# A nanobody against a cAMP-binding domain, mutation by mutation

Our target is a Bacteroidota cAMP-binding domain, from CRP or a regulatory subunit of cAMP-dependent protein kinase: MQKFIDHIKRYVVLNETETQFLISKVNVLTVKKKEFLLQEGNVCKANYFVEEGLLRMFFINEKGVEQITQFALENWWLSDYMSFTKQLNAQFCIQAVEQSEVIAIPYYIQDELFEKLPQLEKYFRMVMQRAYAASQMRFKYFYDYSKEENYRQFVSLFPEFVQRIPQYMLASYLGLTPEYLSELRKKN

Our binder starts as this nanobody: QVQLQESGGGLVQAGGSLRLSCAASGNITSKDVMGWYRQAPGKEREFVASINYGGDANYADSVKGRFTISRDNAKNTVYLQMNSLKPEDTAVYYCAVTTPLSDRLWDITTYWGQGTQVTVSS

Folding the sequences together gives this model.
Amino acid sequence: MQKFIDHIKRYVVLNETETQFLISKVNVLTVKKKEFLLQEGNVCKANYFVEEGLLRMFFINEKGVEQITQFALENWWLSDYMSFTKQLNAQFCIQAVEQSEVIAIPYYIQDELFEKLPQLEKYFRMVMQRAYAASQMRFKYFYDYSKEENYRQFVSLFPEFVQRIPQYMLASYLGLTPEYLSELRKKN
Amino acid sequence: QVQLQESGGGLVQAGGSLRLSCAASGNITSKDVMGWYRQAPGKEREFVASINYGGDANYADSVKGRFTISRDNAKNTVYLQMNSLKPEDTAVYYCAVTTPLSDRLWDITTYWGQGTQVTVSS
């Protein structure tokens, strides 16, 4: 839980009593490689923080192919947020890419959590504002650049991430076929 | 904060060469991507070249083979060697540094220099 607590402390103050209260309200999960935290059609009952490992979020498109929309590494949050906030059926799957340790904040404890620790509203506001801005930037790059240019910019910006994930997943995330990604890698 | 200072612009005849420099100061790390953009009068700013800390370079198609980007990591300085210049290369050239932040993909910030004028006469 050290990364989880430290990440929150980047934005807000938690004293020891508040920290112990928070720890008592969240769940620590160990998920094995390929294990699902959420399957499409089920309700997303928690918001997940990655303490260690790697998660992916994806849906099955109309051709029956997995389309990856997000990843989460250490210190990142991941959920199907429409499903989580509204408690409606999920549109996405969340799956461990490798064995992972995640912190789950159940939907049902949020009212108590924010009542007792109102500074957590600031924390989540700031985290979600950064997540939204990042989504806007990803969209802008998608429209401003060709697929080849976008791939090269992505590798230039996130080289360590590129090395950590399977290449077929990177292809899905960037809107490329695995074959085309392989061709782009060879030109370098 | 990152501050950028361009230099090396000027007037040159078609076929000539110029070398642009951009010194970056402030919080520069090995994650920063440095590059050049340009804006001709009445046109949108366009990408020219970029280079990461490891030396991987990217170029716009219009400048490939004529321009070379390089960086000195010890001095936090990026260079653009511009050869075989054409009147179409006339623009204000802007240095840029793009900083990825740590909490998610695409959490990035771009810092811009004030620009340096390059004019290529026929």
């Amino acid at each position: 839980m050290q990364k989880f607590i430290d990440h929150i402390k980047r934005y807000v103050v938690l004293n020891e009593t508040e920290t112990q209260f928070l720890i008592s309200k969240v769940n620590v999960l160990t998920v094995k490689k390929k294990e699902f935290l959420l399957q499409e059609g089920n309700v997303c009952k928690a918001n997940y923080f990655v303490e260690e490992g790697l998660l992916r979020m994806f849906f099955i498109n109309e051709k029956g192919v997995e389309q990856i929309t997000q990843f989460a590494l250490e210190n990142w949050w991941l959920s199907d947020y429409m499903s989580f906030t509204k408690q409606l059926n999920a549109q996405f799957c969340i799956q461990a890419v490798e064995q992972s340790e995640v912190i789950a904040i159940p939907y049902y404890i949020q009212d108590e959590l924010f009542e007792k620790l109102p500074q957590l509203e600031k924390y989540f506001r700031m985290v979600m504002q950064r997540a939204y801005a990042a989504s806007q930037m990803r969209f802008k790059y998608f429209y401003d650049y060709s697929k080849e240019e976008n791939y090269r910019q992505f590798v230039s910006l996130f080289p360590e991430f590129v090395q950590r994930i399977p290449q077929y997943m990177l292809a899905s995330y960037l809107g490329l076929t695995p074959e085309y990604l392989s061709e782009l890698r060879k030109k370098n | 904060q990152v501050q950028l200072q361009e230099s090396g612009g000027g007037l040159v005849q078609a076929g000539g060469s110029l070398r642009l420099s951009c010194a970056a100061s402030g919080n520069i790390t090995s994650k920063d991507v440095m590059g050049w953009y340009r804006q001709a009068p009445g046109k949108e700013r366009e990408f020219v070249a970029s280079i990461n800390y490891g030396g991987d370079a990217n170029y716009a198609d219009s400048v490939k083979g004529r321009f070379t980007i390089s960086r000195d990591n010890a001095k936090n300085t990026v260079y653009l060697q511009m050869n075989s210049l054409k009147p179409e290369d006339t623009a204000v050239y802007y240095c840029a540094v793009t900083t990825p932040l740590s909490d998610r993909l695409w959490d990035i910030t771009t810092y811009w220099g004030q620009g340096t004028q390059v004019t290529v006469s026929s």

The site is mostly helical. The binder's CDR3 lies against the target's Trp76, Arg130, Tyr141 and Phe158, while CDR1 and CDR2 meet the stretch from Arg152 to Leu157. We number each chain sequentially, without an antibody numbering scheme.

Every structure and verdict here comes from prediction, with nothing measured. Each candidate is compared with the parent, meaning the best design so far.

## 1. p.Ser102Ala

With p.Ser102Ala in CDR3, the predicted grip on the target neither tightens nor loosens. Serine's backbone hydrogen-bonds to the target's Trp76, whereas alanine makes no lasting contact, and the binder's Pro100 also leaves target Phe158. Both contacts seem dispensable. We keep the parent.

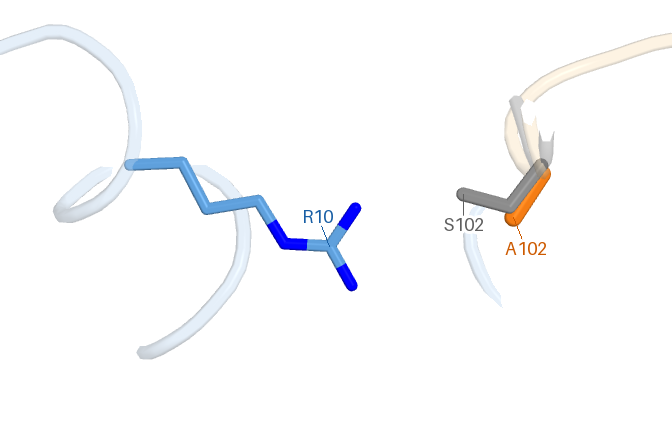
Here is p.Ser102Ala near target Arg10, with the old side chain gray, the new one orange and target residues blue. Throughout, dashed lines are the polar contacts of just the one model drawn; the discussion ignores those that don't recur across predictions.

## 2. p.Ser50Asp

The p.Ser50Asp candidate parallels the parent in predicted binding. This CDR2 serine only grazes the target's Gln153, and aspartate forms a hydrogen bond to it. That bond may merely repay the cost of drawing a charged group out of water. Serine stays.

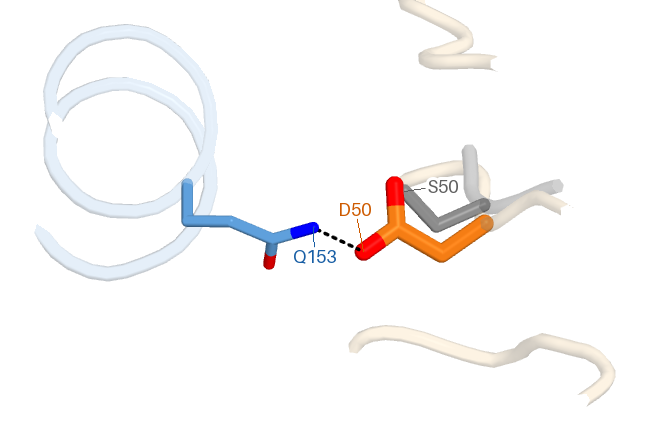
We see p.Ser50Asp beside target Gln153.

## 3. p.Leu105Pro

In this model, p.Leu105Pro appears to leave the binder better at binding the target. In CDR3, leucine nestles among the target's Trp76, Phe154, Phe158, Phe161 and Tyr173. Proline retains only Trp76, Phe154 and Phe161, but the binder's framework residues Tyr37 and Phe47 now reach target Tyr145 and Glu149, respectively.

Proline restricts the backbone, so perhaps it sets the loop in a shape that seats the whole nanobody better. This becomes the parent.

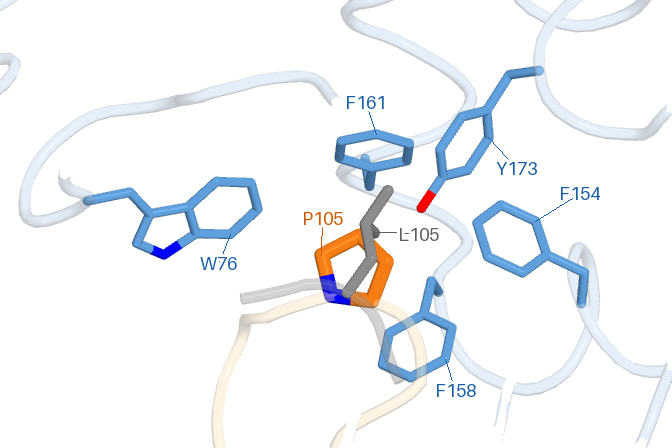
The p.Leu105Pro mutation is shown among target Trp76, Phe154, Phe158, Phe161 and Tyr173.

## 4. p.Val33Ile

With p.Val33Ile in CDR1, predicted recognition of the target is essentially unchanged. Valine rests on the target's Ser156 and Leu157, and the longer isoleucine adds Gln153. The binder's Asn52 gains a hydrogen bond to target Ser156, while its Tyr37 loses one to Gln153. These shifts may cancel, and we keep the parent.

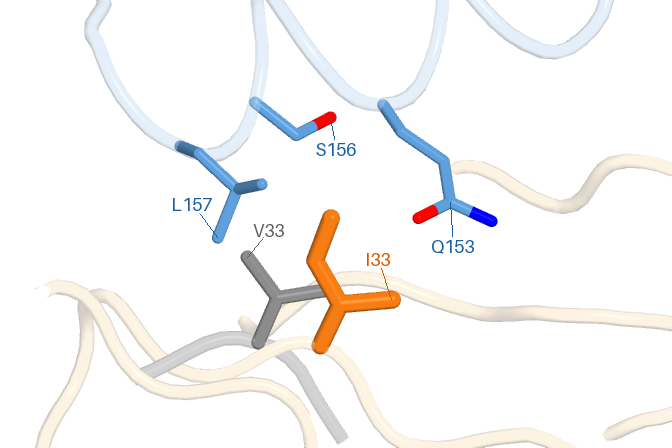
Here p.Val33Ile faces target Gln153, Ser156 and Leu157.

## 5. p.Ser50Leu

Given p.Ser50Leu, the binder's hold on the target is expected to tighten. In this parent, the CDR2 serine has no stable partner. Leucine lies against the target's Gln153 and Ser156, and the binder's Phe47 settles onto target Arg152 and Gln153.

Even polar residues offer carbon surfaces, and covering them seems to pay better than aspartate's hydrogen bond did. We carry leucine forward.

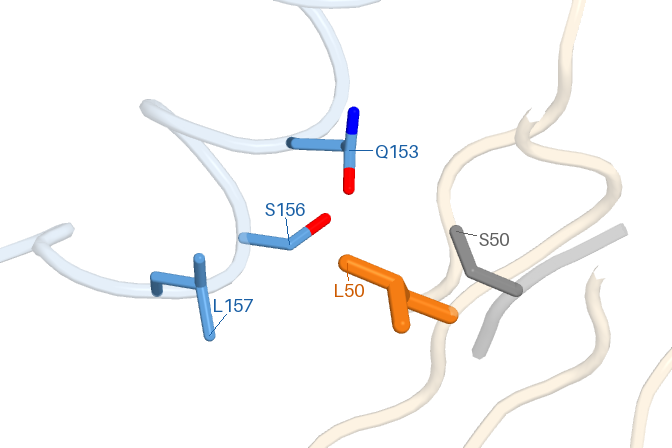
We see p.Ser50Leu with target Gln153, Ser156 and Leu157.

## 6. p.Thr98Ile

The modelled grip of the p.Thr98Ile candidate tightens. Both side chains at this CDR3 position touch the target's Leu157, and the binder's Asp61 gains contact with target Glu148. Isoleucine keeps threonine's branching but replaces the hydroxyl with hydrocarbon, plausibly a better match for a leucine neighbor. It joins the parent.

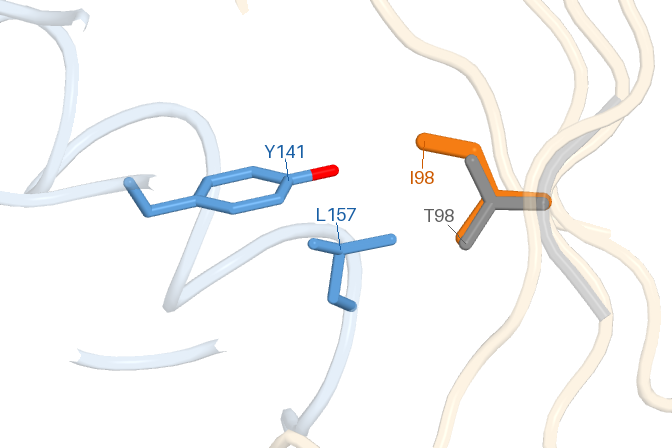
The p.Thr98Ile mutation sits near target Tyr141 and Leu157.

## 7. p.Val33Ile

On the updated parent, p.Val33Ile gives predicted binding on a par with valine. Either CDR1 residue leans on the target's Leu157, and the binder's Trp106 picks up target Phe142. The extra carbon finds no new partner, which may be why little changes. Valine stays.

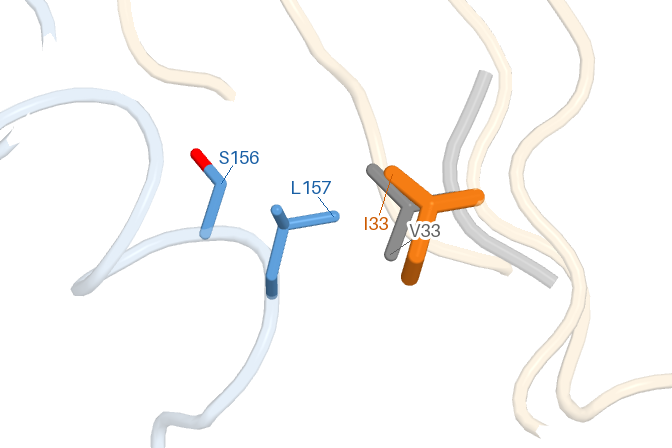
Here p.Val33Ile appears beside target Ser156 and Leu157.

## 8. p.Leu50Val

In this model, p.Leu50Val appears to leave the binder worse at binding. The CDR2 leucine spans the target's Gln153, Ser156 and Leu157, while valine merely brushes Arg152, Gln153 and Ser156. Being hydrophobic is apparently not enough: the side chain must also reach across the gap. We retain leucine.

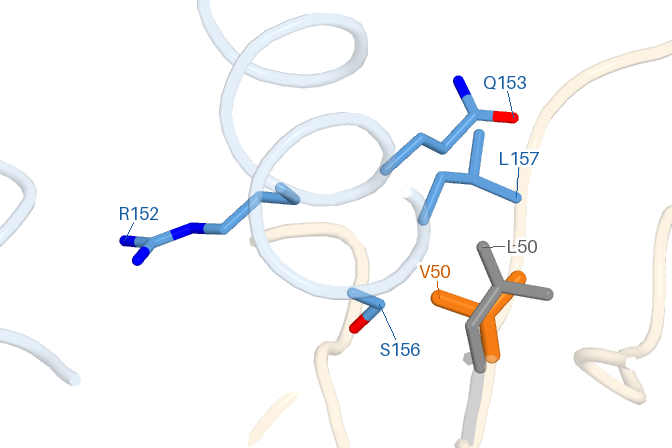
We see p.Leu50Val against target Arg152, Gln153, Ser156 and Leu157.

## 9. p.Leu50Phe, p.Arg104Glu, p.Asp107Glu and p.Ile108Met

With p.Leu50Phe, p.Arg104Glu, p.Asp107Glu and p.Ile108Met together, predicted recognition is far poorer. In CDR2, phenylalanine keeps only target Gln153 of leucine's partners, and the binder's Tyr37 and Phe47 lose their packing against that glutamine.

In CDR3, Glu104 gives up arginine's contacts with the target's Ala131 and Ala134, but hydrogen-bonds to Trp76 and forms a salt bridge with Arg130. The binder's Glu107 preserves aspartate's bridge to Arg130 without its packing, and Met108 keeps isoleucine's partners. Lost packing may outweigh the new polar bonds, but we cannot single out one mutation. The parent stands.

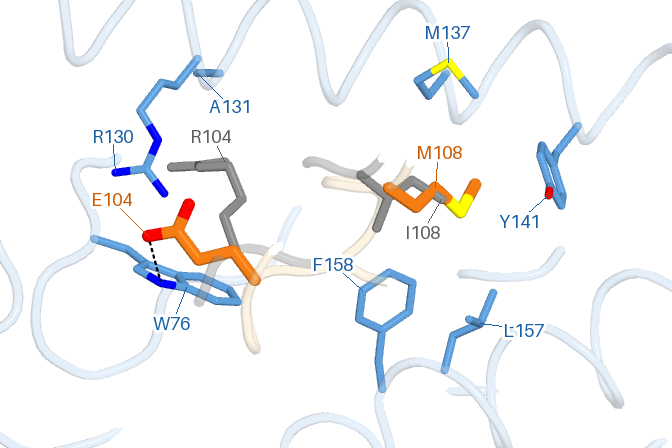
The p.Arg104Glu and p.Ile108Met mutations are shown with target Trp76, Arg130, Ala131, Met137, Tyr141, Leu157 and Phe158.

## 10. p.Gly54Ala

With p.Gly54Ala present, the binder's hold is expected to stay about the same. Neither residue at this CDR2 position makes sustained contact with the target, so an added methyl plausibly matters little. The binder's Trp106 gains target Phe142, and its Asp107 stops packing against target Arg130. We keep the parent.

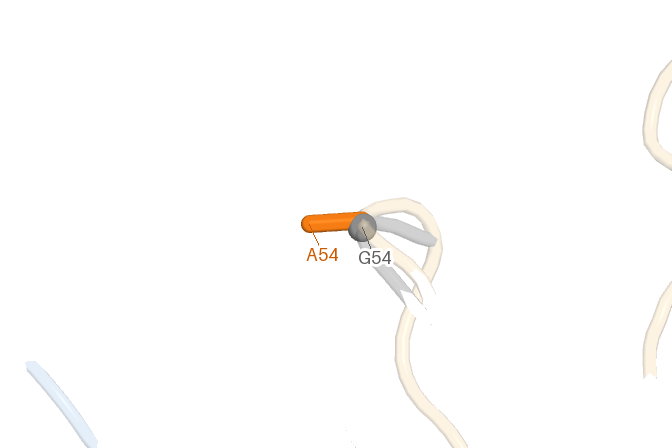
Here is p.Gly54Ala, with no target residue close enough to draw.

## 11. p.Ile108Met

With p.Ile108Met alone, the predicted grip is neither tighter nor looser. This CDR3 isoleucine covers the target's Met137, Tyr141 and Phe158. Flexible methionine covers them too and adds Leu157, so it seems an adequate substitute. By itself, then, it does not explain candidate 9. Isoleucine stays.

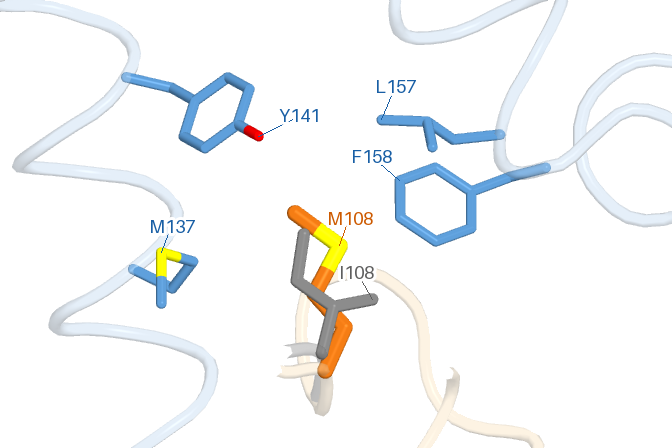
We see p.Ile108Met among target Met137, Tyr141, Leu157 and Phe158.

## 12. p.Val33Ile, p.Gly54Ala, p.Tyr59Ser and p.Thr109Tyr

The candidate combining p.Val33Ile, p.Gly54Ala, p.Tyr59Ser and p.Thr109Tyr outperforms the parent in predicted binding. The binder's position 33 still meets target Leu157, position 59 in CDR2 still skims target Arg152, and positions 54 and 109, the latter in CDR3, remain without steady partners. The binder's Asp61 gains a backbone hydrogen bond to target Glu148.

These contacts explain little. The first two mutations were neutral alone, so the gain may come from the others or from the combination. All four go forward.

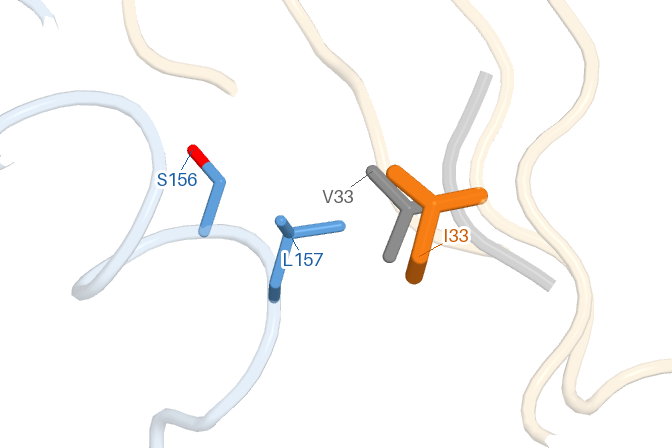
From this combination, p.Val33Ile is shown beside target Ser156 and Leu157.

## 13. p.Ile108Leu

In this model, p.Ile108Leu appears to weaken binding. Leucine keeps the target's Met137 and Phe158 but loses Tyr141, which both isoleucine and methionine reach. Leucine and isoleucine are isomers, so the position of the branch probably matters here in CDR3. We retain isoleucine.

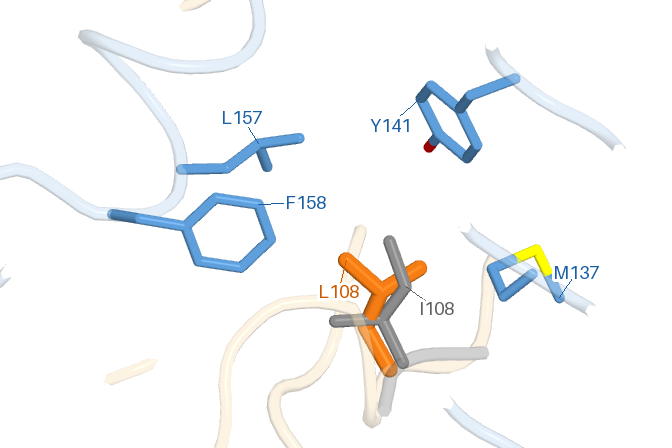
Here p.Ile108Leu faces target Met137, Tyr141, Leu157 and Phe158.

## 14. p.Ile98Arg

With p.Ile98Arg, predicted recognition is much poorer. Arginine still touches the target's Leu157 and adds hydrogen bonds to Tyr141 and Gln153. However, the binder's Trp106 leaves target Phe158, and its Asp61 loses the backbone bond to target Glu148. A long, charged side chain probably fits badly where compact isoleucine suits this part of CDR3. The parent stands.

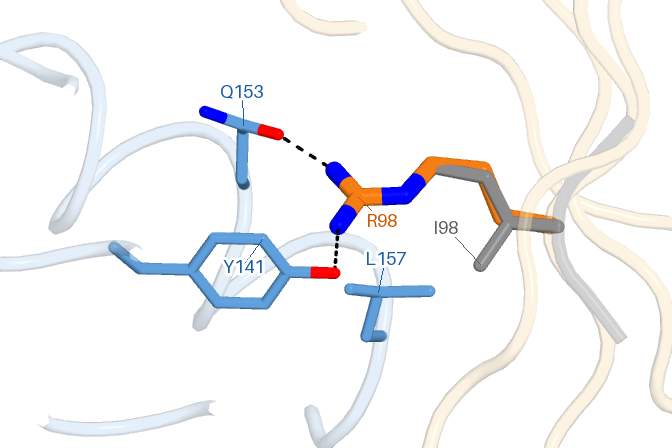
We see p.Ile98Arg with target Tyr141, Gln153 and Leu157.

## 15. p.Trp106Ile

Given p.Trp106Ile, the binder's hold is expected to loosen greatly. The CDR3 tryptophan lies against the target's Ala134, Arg138, Tyr141, Phe154 and Phe158, and hydrogen-bonds to Tyr173. With isoleucine the binder shifts position, and the new side chain meets target Phe71, Leu73, Trp76, Phe154, Phe158 and Phe161.

Isoleucine offers neither a broad ring nor a side-chain hydrogen bond, suggesting that tryptophan anchors the original arrangement. We keep it.

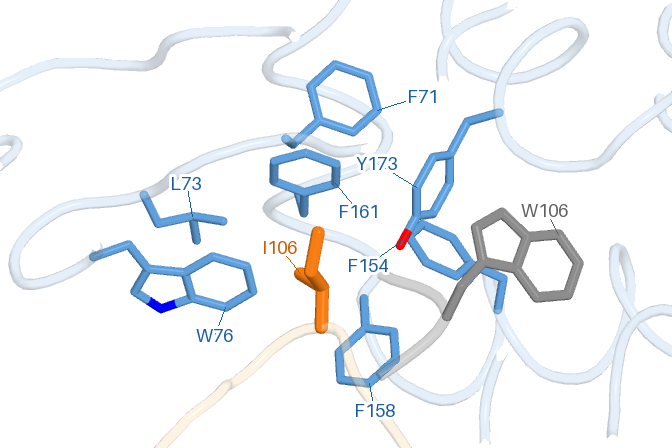
The p.Trp106Ile mutation is shown with the old binder laid onto the new pose, amid target Phe71, Leu73, Trp76, Phe154, Phe158, Phe161 and Tyr173.

## 16. p.Leu101Arg

The predicted grip of the p.Leu101Arg candidate loosens sharply. This CDR3 leucine only just reaches the target's Arg130, yet with arginine the model cannot place the binder reliably. Repulsion between the arginines or a disturbed loop could be responsible, but we have no dependable contacts to check. Leucine stays.

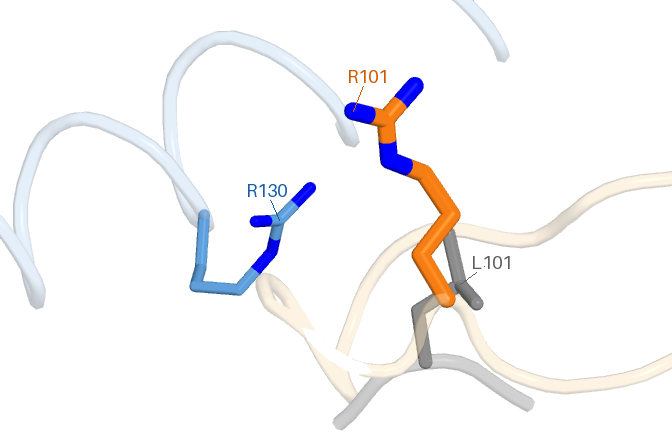
Here is p.Leu101Arg near target Arg130, with the variant laid onto the parent's pose.

## 17. p.Thr110Met

The p.Thr110Met candidate underperforms the parent in predicted binding. In CDR3, threonine hardly meets the target's Tyr141, whereas methionine presses against it. The binder's Asp107 loses its packing on target Arg130, but candidate 10 tolerated that loss, so the contacts leave this result unexplained. We retain threonine.

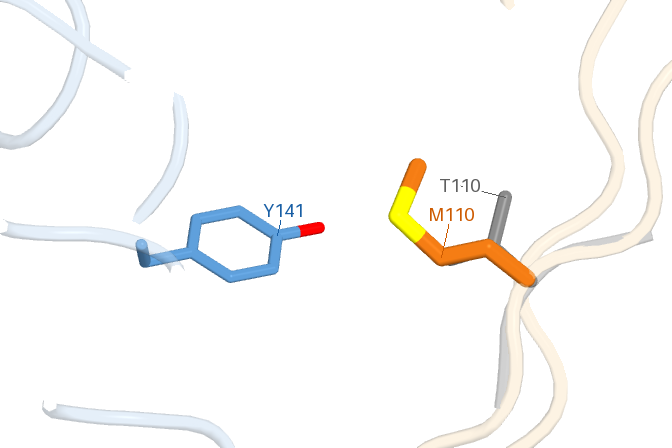
We see p.Thr110Met beside target Tyr141.

## What this target wants

Our best design is candidate 12, with a confidently modelled interface and far better predicted binding than the start. It carries p.Val33Ile, p.Ser50Leu, p.Gly54Ala, p.Tyr59Ser, p.Thr98Ile, p.Leu105Pro and p.Thr109Tyr.

Here is its sequence: QVQLQESGGGLVQAGGSLRLSCAASGNITSKDIMGWYRQAPGKEREFVALINYAGDANSADSVKGRFTISRDNAKNTVYLQMNSLKPEDTAVYYCAVITPLSDRPWDIYTYWGQGTQVTVSS

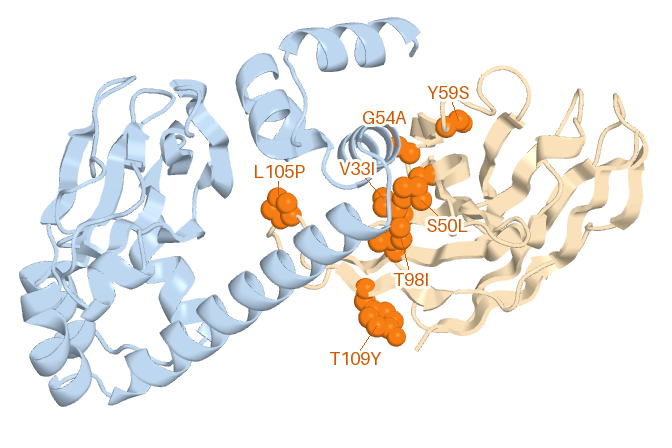
The whole final complex shows the target pale blue, the binder pale orange and the side chains that differ from the start as orange spheres.

The predictions favor well-fitted, largely nonpolar side chains. In CDR3, that means Pro105 against the target's aromatic cluster, Trp106 reaching from target Tyr141 to Tyr173, and isoleucine or methionine at 108 covering target Met137, Tyr141 and Phe158. The binder's Asp107 supplies a salt bridge to target Arg130.

Around the target's Gln153, Ser156 and Leu157, the predictions favor leucine at binder position 50 and isoleucine at 98, with valine or isoleucine at 33. The binder's framework also takes part, with Tyr37 and Phe47 meeting target Gln153.

They disfavor arginine at binder positions 98 and 101, valine at 50, isoleucine at 106, leucine at 108 and methionine at 110. Across these candidates, an extra polar bond is no guarantee of better predicted binding, and side-chain shape and reach appear to be the better guide.